Sixteen edits to an antibody against a Gallibacterium DNA transformation protein

The target is the DNA transformation protein from Gallibacterium, or possibly one domain of it, and the binder is an antibody Fv.

Target sequence: MKKFTQTEINTAFISQKLTKLIGPVTVKSLFNGYGVFKNEHMFGIYQRKFFYIRATKEFAVLLLKLGATPCPYTSSSAAQYFHLPDEITQDDEKYRLYLNLSIAQVAYEKKRKKKKKQSQIRDLPNLSIKHERLLGRIGVRNVKEFKRRGPAKIFTQLKGIILIEGLGLYWKLVGALYLKHDSLLTREEKEEHLRLLNIALAQENYPQETL

Starting antibody, heavy then light chain: VH: QVQLQQSDAELVKPGASVKISCKASGYGLLFSLTHWVKQKPEQGLEWIGYIALQFPFLKYNEKFKGKATLTADKSSSTAYMQLNSLTSEDSAVYFCKMIAFDYWGQGTTLTVSS VL: DIVMTQSQKFMSTSLGNRVSVTCKASQNVKNSLAWFQQKPGQSPKTLIYSGSKRESGVPDRFTGSGSGTDFTLTINNVQSEDLAEYFCQQGFGSPNTFGGGTKLEIK

The two are predicted to dock like this:
């Protein structure tokens, strides 16, 4: 015998209605109410028999003009969720349209967050918050500046402020440039970037390196 | 505030095609619908359809299917309406509008004349 | 299609008067109705949305009332700049049809 969870029982009405309009959704319990997800992104909140969809900026203004009301609960995150009026929720074509607009906005927001997160040095392969702080000491504060200076110049500048033994850190920087783990660097890549490193080292009167 | 800038007036021959643009500034087209409206002096206003920039939602007034083709370019925040097989009945002022009923472009006058 | 009827094509009034422009829908459009003003040679401008809500920057002498099938735009204390054509549009059903317009003249 299959038993339903309390979440499934408490959200059956809204889940069934949404599934008919936009296909399968998932529901997870929140501290206050339930989060409603499409394609692994939360676009709605279901609480006390009211369903709210996420809208921000000009989309939120549009929903307010259409008679939507903001979620009354005090979380700043919940203030960006809106209950649609009956004239929309009772018209399947309109409801589907605004549900899909909300889902698309959430997907866009998450994609932008992922791009912003990948623009941080700590988010590059092989690198961590420790490396981000270290590179900050030589003025490399973002991925744009990291790419502009390149691993060879960065490594050479780091030799001026910390003790570095071997090429382990250098290979981490080169891997980060190619967006791959340093263990996946080819011999050709290592040879080229060793050549670039040795040019930079010579310019600063540091000893040459070998594989 | 959103400002909608439409392309300049067009004078074309019957049988030709024309592509009218509507560029949004300030707000953008990402999560709104761009509606298109035709206005002839004695015939009033007619809704042509809408297009969403961000995803493949569009809708035509059945009267304009085959006459109008709506497209959008999200990188330039520009919606387009192409009118095909032009006749004198297509001579009108064409407006784009955005965010339901609130913002209108300045209009694009189309004159179809031989 | 939902037919929107503005029974008066022309209306004439004097400065300072009150006028009412009517719009009737062929079926229930609930509150999904907007009013527009169009001055000669200009784009339409939104006055009222959702039947009775005034758009930002619109003088309070413009009011919208009604719901369902019968809607009224009331202009109190008519000014010379109110010389325009007034349209309703329903947003309830596709296609989103317009009324035929009402031209307001100032004597």
């Amino acid at each position: 015998m299959k038993k339903f969870t309390q979440t499934e029982i408490n959200t059956a009405f809204i889940s069934q209605k949404l599934t008919k309009l936009i296909g399968p959704v998932t529901v997870k319990s929140l501290f206050n109410g339930y989060g409603v997800f499409k394609n692994e992104h939360m676009f709605g909140i279901y609480q006390r028999k009211f369903f709210y969809i996420r809208a921000t900026k000009e989309f939120a203004v549009l929903l307010l003009k259409l008679g939507a009301t903001p979620c009354p609960y005090t979380s700043s995150s919940a203030a960006q969720y809106f209950h649609l009026p009956d004239e929309i929720t009772q018209d399947d074509e309109k409801y589907r349209l605004y549900l899909n607009l909300s889902i698309a906005q959430v997907a866009y927001e998450k994609k932008r967050k992922k791009k912003k997160k990948q623009s941080q040095i700590r988010d590059l392969p092989n690198l961590s918050i420790k490396h981000e702080r270290l590179l900050g000491r030589i003025g490399v504060r973002n991925v744009k500046e990291f790419k502009r200076r390149g691993p060879a110049k960065i490594f050479t500048q780091l030799k001026g402020i910390i003790l570095i033994e071997g090429l382990g850190l250098y290979w981490k920087l080169v891997g980060a440039l190619y967006l791959k783990h340093d263990s996946l660097l080819t011999r050709e890549e290592k040879e080229e970037h060793l050549r670039l490193l040795n040019i930079a080292l010579a310019q600063e009167n540091y000893p040459q390196e070998t594989l | 505030q959103v400002q909608l800038q439409q392309s300049d007036a067009e004078l074309v021959k019957p049988g030709a095609s024309v592509k009218i643009s509507c560029k949004a500034s300030g707000y953008g087209l990402l999560f709104s619908l761009t509606h298109w409206v035709k206005q002839k002096p004695e015939q009033g206003l007619e809704w042509i359809g809408y297009i969403a920039l961000q995803f493949p939602f569009l809708k035509y007034n059945e009267k304009f299917k085959g006459k109008a083709t709506l497209t959008a370019d999200k990188s330039s925040s520009t919606a387009y309406m192409q009118l095909n097989s032009l006749t004198s009945e297509d001579s009108a002022v064409y407006f784009c509008k955005m965010i339901a009923f609130d913002y209108w472009g300045q209009g694009t006058t189309l004159t179809v004349s031989s | 299609d939902i037919v929107m009827t503005q029974s008066q094509k022309f209306m004439s009034t004097s400065l300072g008067n009150r006028v009412s422009v009517t719009c009737k829908a062929s079926q229930n459009v609930k509150n999904s109705l907007a009013w527009f003003q169009q001055k000669p040679g200009q784009s339409p401008k939104t006055l009222i949305y959702s039947g009775s809500k005034r758009e930002s920057g619109v003088p309070d002498r413009f009011t919208g009332s009604g719901s369902g099938t019968d809607f009224t735009l009331t202009i109190n204390n008519v000014q010379s700049e109110d010389l325009a054509e007034y349209f309703c549009q329903q947003g309830f059903g596709s296609p989103n049809t317009f009324g035929g317009g009402t031209k307001l003249e100032i004597k």

Structures and outcomes alike are computed: each verdict comes from how a structure prediction model scored the interface, not from a laboratory assay. Residues are numbered sequentially along each chain, with H: and L: marking the antibody's heavy and light chains.

The first variant paired H:F55I in CDR-H2 with L:S50E in CDR-L2. The interaction made by the H:F55I and L:S50E variant was predicted to gain a great deal of strength over the starting design, so both edits were carried forward. H:F55 had packed against target L101 and A104; the smaller isoleucine sat against N100 and L101 instead. L:S50 had used its side chain to hydrogen-bond the backbone of target K65, and the glutamate gave that up for loose contact with residues 64 to 67. Isoleucine may simply fit this greasy patch better than the bulkier phenylalanine, but the two edits were not separated.

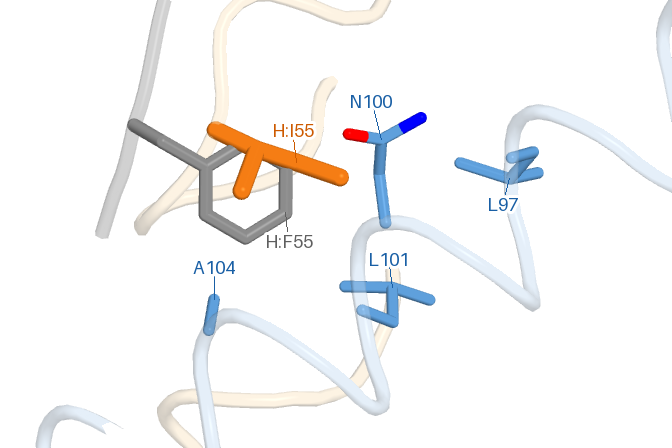
H:F55I, with target residues L97, N100, L101 and A104; the old side chain is gray, the new one orange and the target blue. The close-ups each come from a single predicted structure, whose polar contacts are dashed; a bond that most other predictions lack is treated as absent in the text.

The second variant combined H:F57T in CDR-H2 with H:I99L and H:A100P in CDR-H3. The thing to know about this trio is that it was predicted to weaken the interaction with the target, and the incumbent stayed. H:F57 had lain across target R96, L97 and N100, while the threonine reached only L97. H:L99 made looser contact with L62 than H:I99 had, and H:P100 kept L62 but lost E58 and a backbone hydrogen bond to K65. The lost contact area is a likely cause, though three edits share the blame.

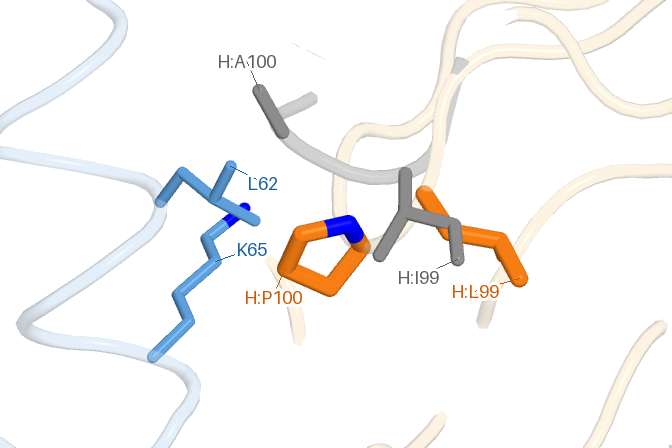
H:I99L and H:A100P, with target residues L62 and K65; the old binder is laid onto the new pose.

The third variant carried H:F31V in CDR-H1 and H:K59Y in CDR-H2. Together, H:F31V and H:K59Y appeared to impair predicted binding severely, and neither was kept. In the incumbent, H:F31 packed against target F59, A104, Q105 and Y108, and H:K59 formed a salt bridge with E93. The model could not place the variant with confidence, so its new contacts can't be read. Valine is smaller than phenylalanine and tyrosine has no charge to offer E93, so either change could plausibly have hurt.

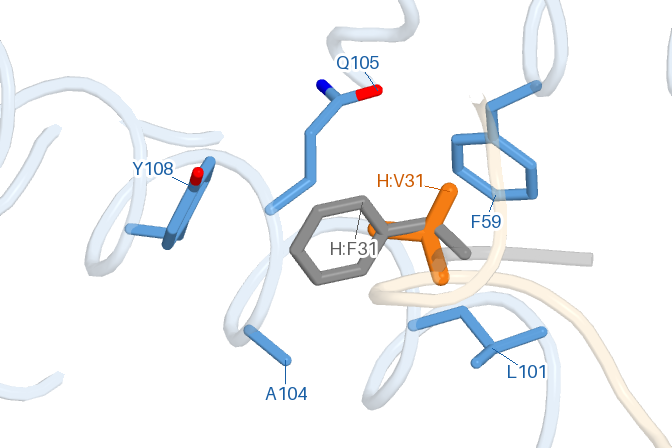
H:F31V, with target residues F59, L101, A104, Q105 and Y108.

The fourth variant changed H:G28N and H:L33I in CDR-H1 and brought back H:A100P in CDR-H3. The interaction made by this variant was predicted to keep roughly the strength of the incumbent, which stayed in place. H:N28 made only marginal contact with target E58, much as the glycine had. H:I33 touched L62, L97, Y98 and L101 lightly, where leucine had packed firmly on L97. H:P100 now held E58, V61 and L62 along with the backbone hydrogen bond to K65. Backbone hydrogen bonds from H:L30 and H:F31 to E58 appeared as H:Y27 let go of K57 and Y108, so gains and losses may have cancelled.

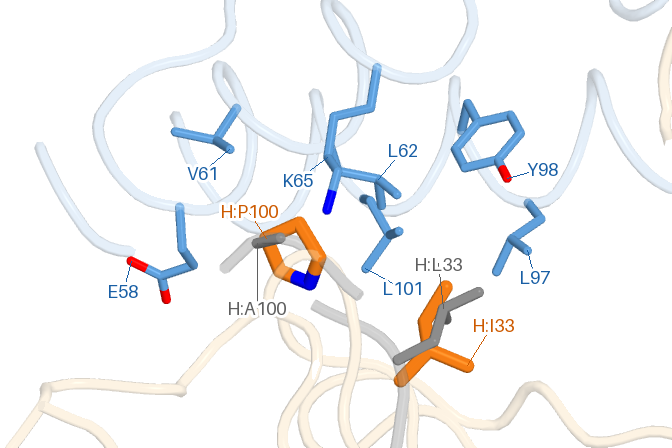
H:L33I and H:A100P, with target residues E58, V61, L62, K65, L97, Y98 and L101.

The fifth variant tested H:F57T by itself. The thing to know about H:F57T is that it was predicted to weaken the interaction with the target, and the incumbent kept its phenylalanine. Contact with target R96 and N100 vanished, leaving only L97. Threonine is smaller and more polar, and probably can't cover the same surface. Since this edit was harmful alone, it may account for much of the second variant's loss too.

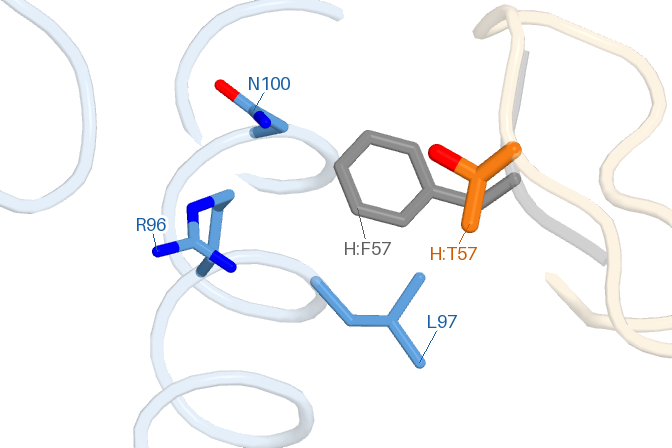
H:F57T, with target residues R96, L97 and N100.

The sixth variant joined H:A100P and H:F101Y in CDR-H3 with L:G91S in CDR-L3. Together, H:A100P, H:F101Y and L:G91S appeared to improve predicted binding, and all three entered the incumbent. H:P100 packed on target V61 as well as E58 and L62, and its backbone still hydrogen-bonded to K65. H:Y101 added V61 to the E58 contact phenylalanine had made. L:S91, at a position with no steady contact before, hydrogen-bonded to K94 through its backbone, and H:L30 and H:F31 did the same to E58. The fuller contact around E58 and V61 probably helped, but no single edit can claim the gain.

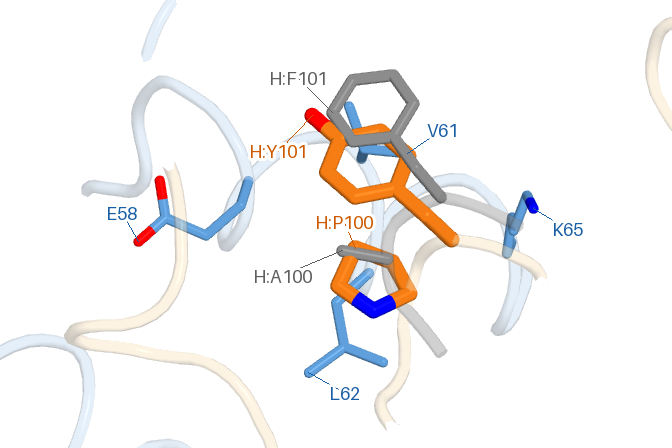
H:A100P and H:F101Y, with target residues E58, V61, L62 and K65.

The seventh variant set H:I55L in CDR-H2 beside L:E50S in CDR-L2, a return to the original serine. The interaction made by this variant was predicted to lose strength against the incumbent, which was retained. The contacts don't explain it well: H:L55 kept target N100 and L101 and added A104, and L:S50 regained its side-chain hydrogen bond to the backbone of K65. Against that, L:E50 no longer packed on L66, and H:F57 slipped off R96.

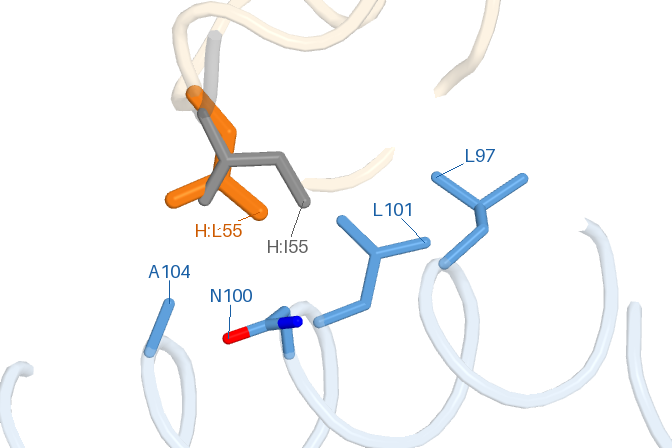
H:I55L, with target residues L97, N100, L101 and A104.

The eighth variant made one change, L:S32Q in CDR-L1. The thing to know about L:S32Q is that it was predicted to leave the interaction with the target about as it was, and the serine stayed. Neither residue had a steady contact with the target, which probably explains why the swap mattered so little.

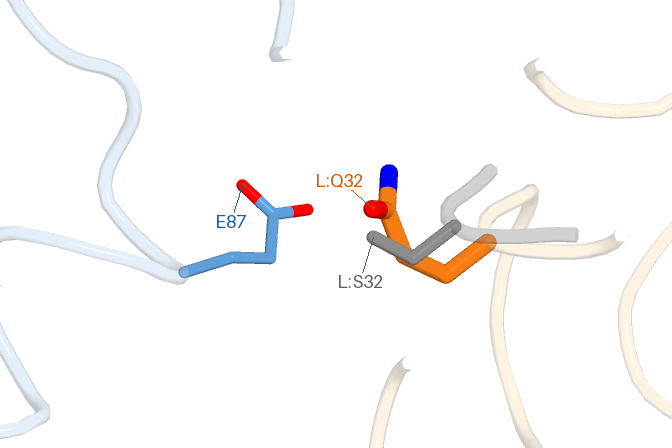
L:S32Q, with target residue E87.

The ninth variant put H:L30Y in CDR-H1 together with H:I55L in CDR-H2. The pair appeared to impair predicted binding severely, and the incumbent stood. H:L30 had packed on target Y108 and hydrogen-bonded to E58 through its backbone, while H:I55 sat on N100 and L101. With no trustworthy pose for the variant, the failure can't be traced to particular contacts. The larger, more polar tyrosine may not have suited the space leucine filled.

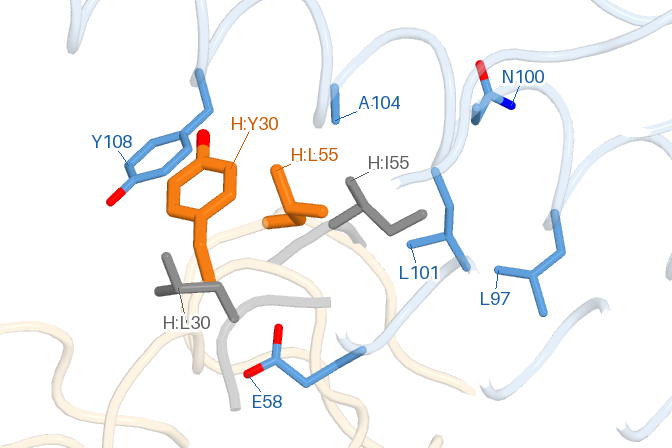
H:L30Y and H:I55L, with target residues E58, L97, N100, L101, A104 and Y108.

The tenth variant combined H:F31Y in CDR-H1 with L:Y49G in the light-chain framework. The interaction made by this variant was predicted to lose a great deal of strength against the incumbent, and both edits were dropped. H:F31 had packed on target E58, A104, Q105 and Y108, with a backbone hydrogen bond to E58; L:Y49 had packed on K65. The model again gave no reliable placement. Glycine has no side chain with which to cover K65, a plausible part of the loss, but the tyrosine at H:31 can't be cleared.

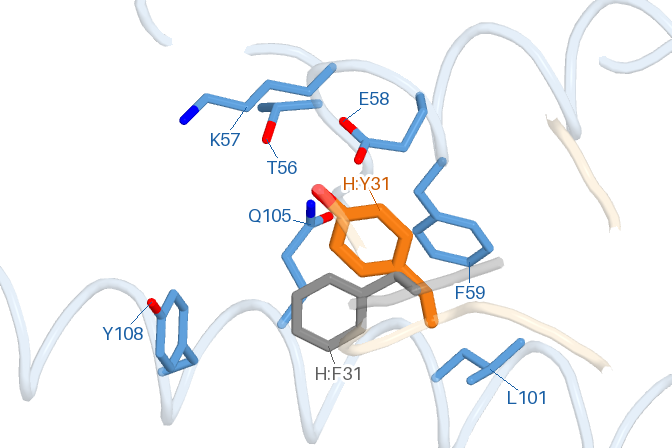
H:F31Y, with target residues T56, K57, E58, F59, L101, Q105 and Y108.

The eleventh variant carried H:Y50W, at the start of CDR-H2. The thing to know about H:Y50W is that it was predicted to leave the interaction with the target about as strong as before, so the incumbent kept its tyrosine. Both side chains packed on target L97, and one large aromatic probably does the job of the other there. On the light chain, L:K30 lost its packing on E87 and L:S91 its backbone hydrogen bond to K94, without a clear predicted cost.

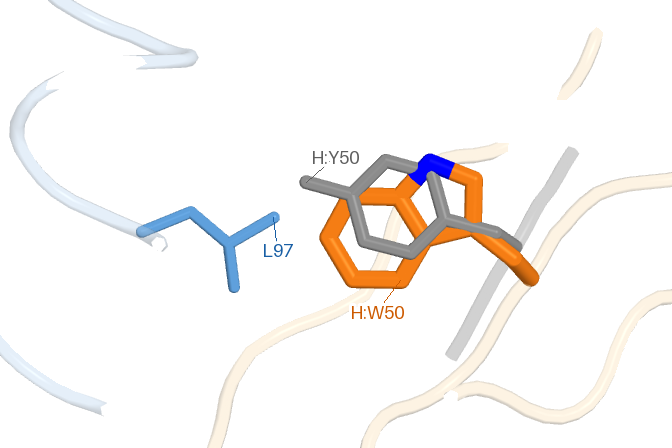
H:Y50W, with target residue L97.

The twelfth variant changed H:Q54F in CDR-H2 and nothing else. H:Q54F appeared to improve predicted binding, and it joined the incumbent. The glutamine had made no steady contact, whereas the phenylalanine packed on target A104 and Y108. A greasy aromatic probably suits this surface better than a polar side chain, and here the gain belongs to one edit.

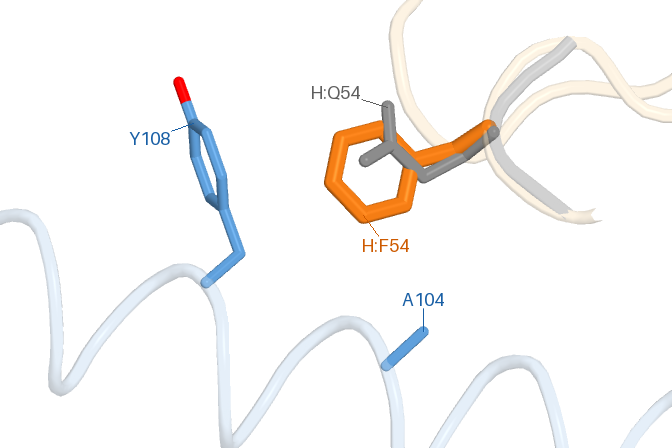
H:Q54F, with target residues A104 and Y108.

The thirteenth variant changed H:P100N and H:Y101R in CDR-H3 and L:Y49E in the light-chain framework. The interaction made by this variant was predicted to lose a great deal of strength against the incumbent, which stayed. On paper it gained polar contacts: H:N100 hydrogen-bonded to the backbone of target E58 through its side chain, H:R101 formed a salt bridge with E58, and L:E49 formed one with K65. But H:100 lost V61, L62 and its backbone hydrogen bond to K65, H:101 lost V61, and H:L30 and H:F31 lost their backbone hydrogen bonds to E58. The new charge pairs apparently did not repay what was given up.

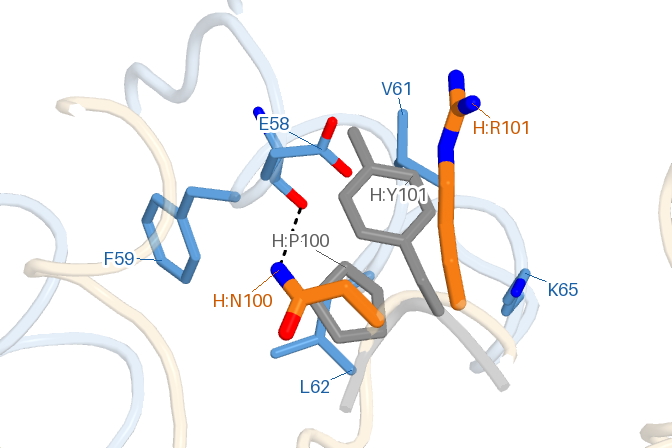
H:P100N and H:Y101R, with target residues E58, F59, V61, L62 and K65.

The fourteenth variant held H:L29P in CDR-H1 with H:I55T and H:F57E in CDR-H2. The thing to know about this trio is that it was predicted to weaken the interaction with the target severely, and none of it was kept. H:P29 stayed at the margin of target E58, as leucine had. H:T55 touched L101 and A104 only lightly, where isoleucine had packed on N100 and L101. H:E57 hydrogen-bonded to N100 and still met L97, but lost R96, and H:L33 came away from L62. Putting polar side chains on a largely greasy patch is the likeliest trouble, though the three edits were not tested apart.

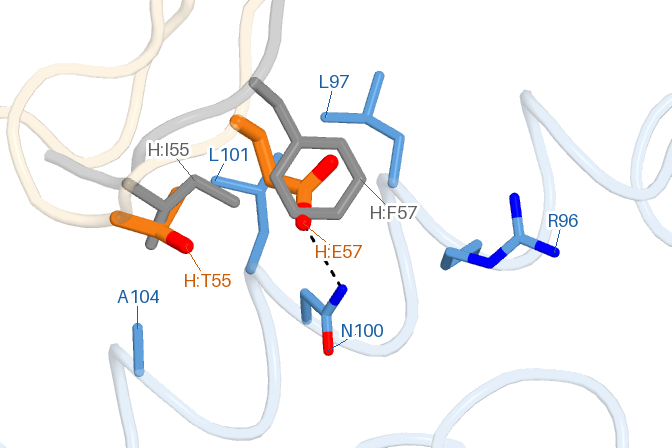
H:I55T and H:F57E, with target residues R96, L97, N100, L101 and A104.

The fifteenth variant brought together H:I55S and H:F57L in CDR-H2 and H:P100N in CDR-H3. Together they appeared to impair predicted binding severely, and the incumbent was unchanged. The residues replaced had covered target N100 and L101 (H:I55), R96, L97 and N100 (H:F57), and E58, V61 and L62 (H:P100). The variant had no dependable pose, so its contacts say nothing certain. All three edits removed bulk or greasiness from the center of the interface, which may be why it failed.

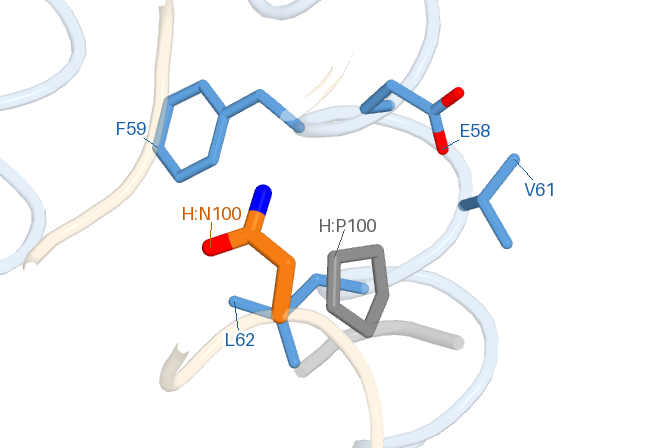
H:P100N, with target residues E58, F59, V61 and L62.

The sixteenth variant combined H:F31Y in CDR-H1, H:Y50V in CDR-H2 and L:Y49K in the light-chain framework. The interaction made by this variant was predicted to lose strength against the incumbent, so the edits were set aside. The antibody shifted on the target. H:Y31 packed on E58 and V61 but left A104, Q105 and Y108; H:V50 had only slight contact with L97; and L:K49 traded K65 for a salt bridge with E87. H:L33 moved from L97 to Y98 and L101, and H:L30 lost both Y108 and its backbone hydrogen bond to E58. The new salt bridge probably could not make up for the lost aromatic packing.

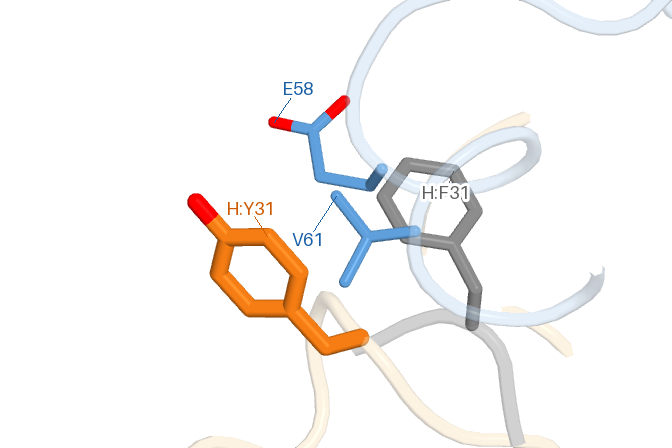
H:F31Y, with target residues E58 and V61; the old binder is laid onto the new pose.

The best design overall was therefore the twelfth variant, predicted to be far better than the start. It carries H:Q54F, H:F55I, H:A100P, H:F101Y, L:S50E and L:G91S.

Best design, heavy then light chain: VH: QVQLQQSDAELVKPGASVKISCKASGYGLLFSLTHWVKQKPEQGLEWIGYIALFIPFLKYNEKFKGKATLTADKSSSTAYMQLNSLTSEDSAVYFCKMIPYDYWGQGTTLTVSS VL: DIVMTQSQKFMSTSLGNRVSVTCKASQNVKNSLAWFQQKPGQSPKTLIYEGSKRESGVPDRFTGSGSGTDFTLTINNVQSEDLAEYFCQQSFGSPNTFGGGTKLEIK

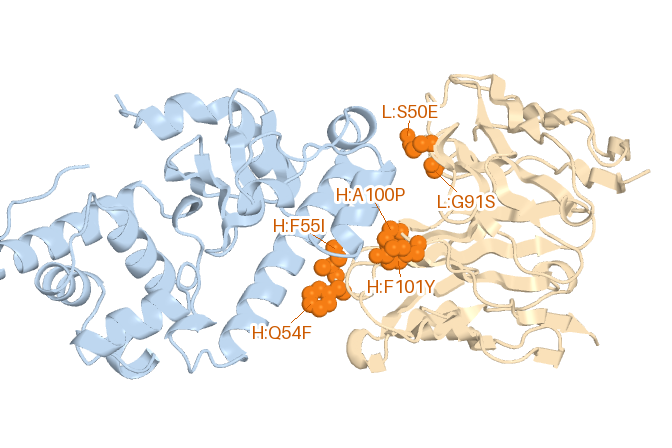
The whole final complex, with the target pale blue, the binder pale orange and the side chains that differ from the start shown as orange spheres.

What this target wants, as far as the predictions go, is a mostly greasy heavy-chain surface with a few well-placed polar contacts at its edges. The clearest lessons come from single edits. H:54 favors phenylalanine, which reaches target A104 and Y108, and H:57 favors phenylalanine over threonine, to cover R96, L97 and N100. Leucine and glutamate at H:57 also appeared only in variants that fared much worse, though never alone.

Other positions are less certain because their edits came in company. At H:55, isoleucine is favored against N100 and L101; leucine, threonine and serine all appeared in losing sets. H:31 favors phenylalanine, since valine and tyrosine both came with losses. H:30 favors leucine on the same grounds. H:50 wants a large aromatic over L97, either tyrosine or tryptophan, and H:33 a greasy residue, with isoleucine seemingly tolerated. In CDR-H3, proline at H:100 and tyrosine at H:101 sit well against E58 and V61, while asparagine at H:100 appeared twice in variants that did much worse.

Charge helps most where it already has a partner: H:K59 with target E93, and L:E55, never varied, with K65. L:Y49 is best left as tyrosine, because glycine, glutamate and lysine all came with losses, two of them despite new salt bridges. L:50 remains unresolved, and L:32 has room to vary. Above all, the predictions favor avoiding small or polar replacements in the greasy center, and not counting on a new salt bridge to pay for lost packing.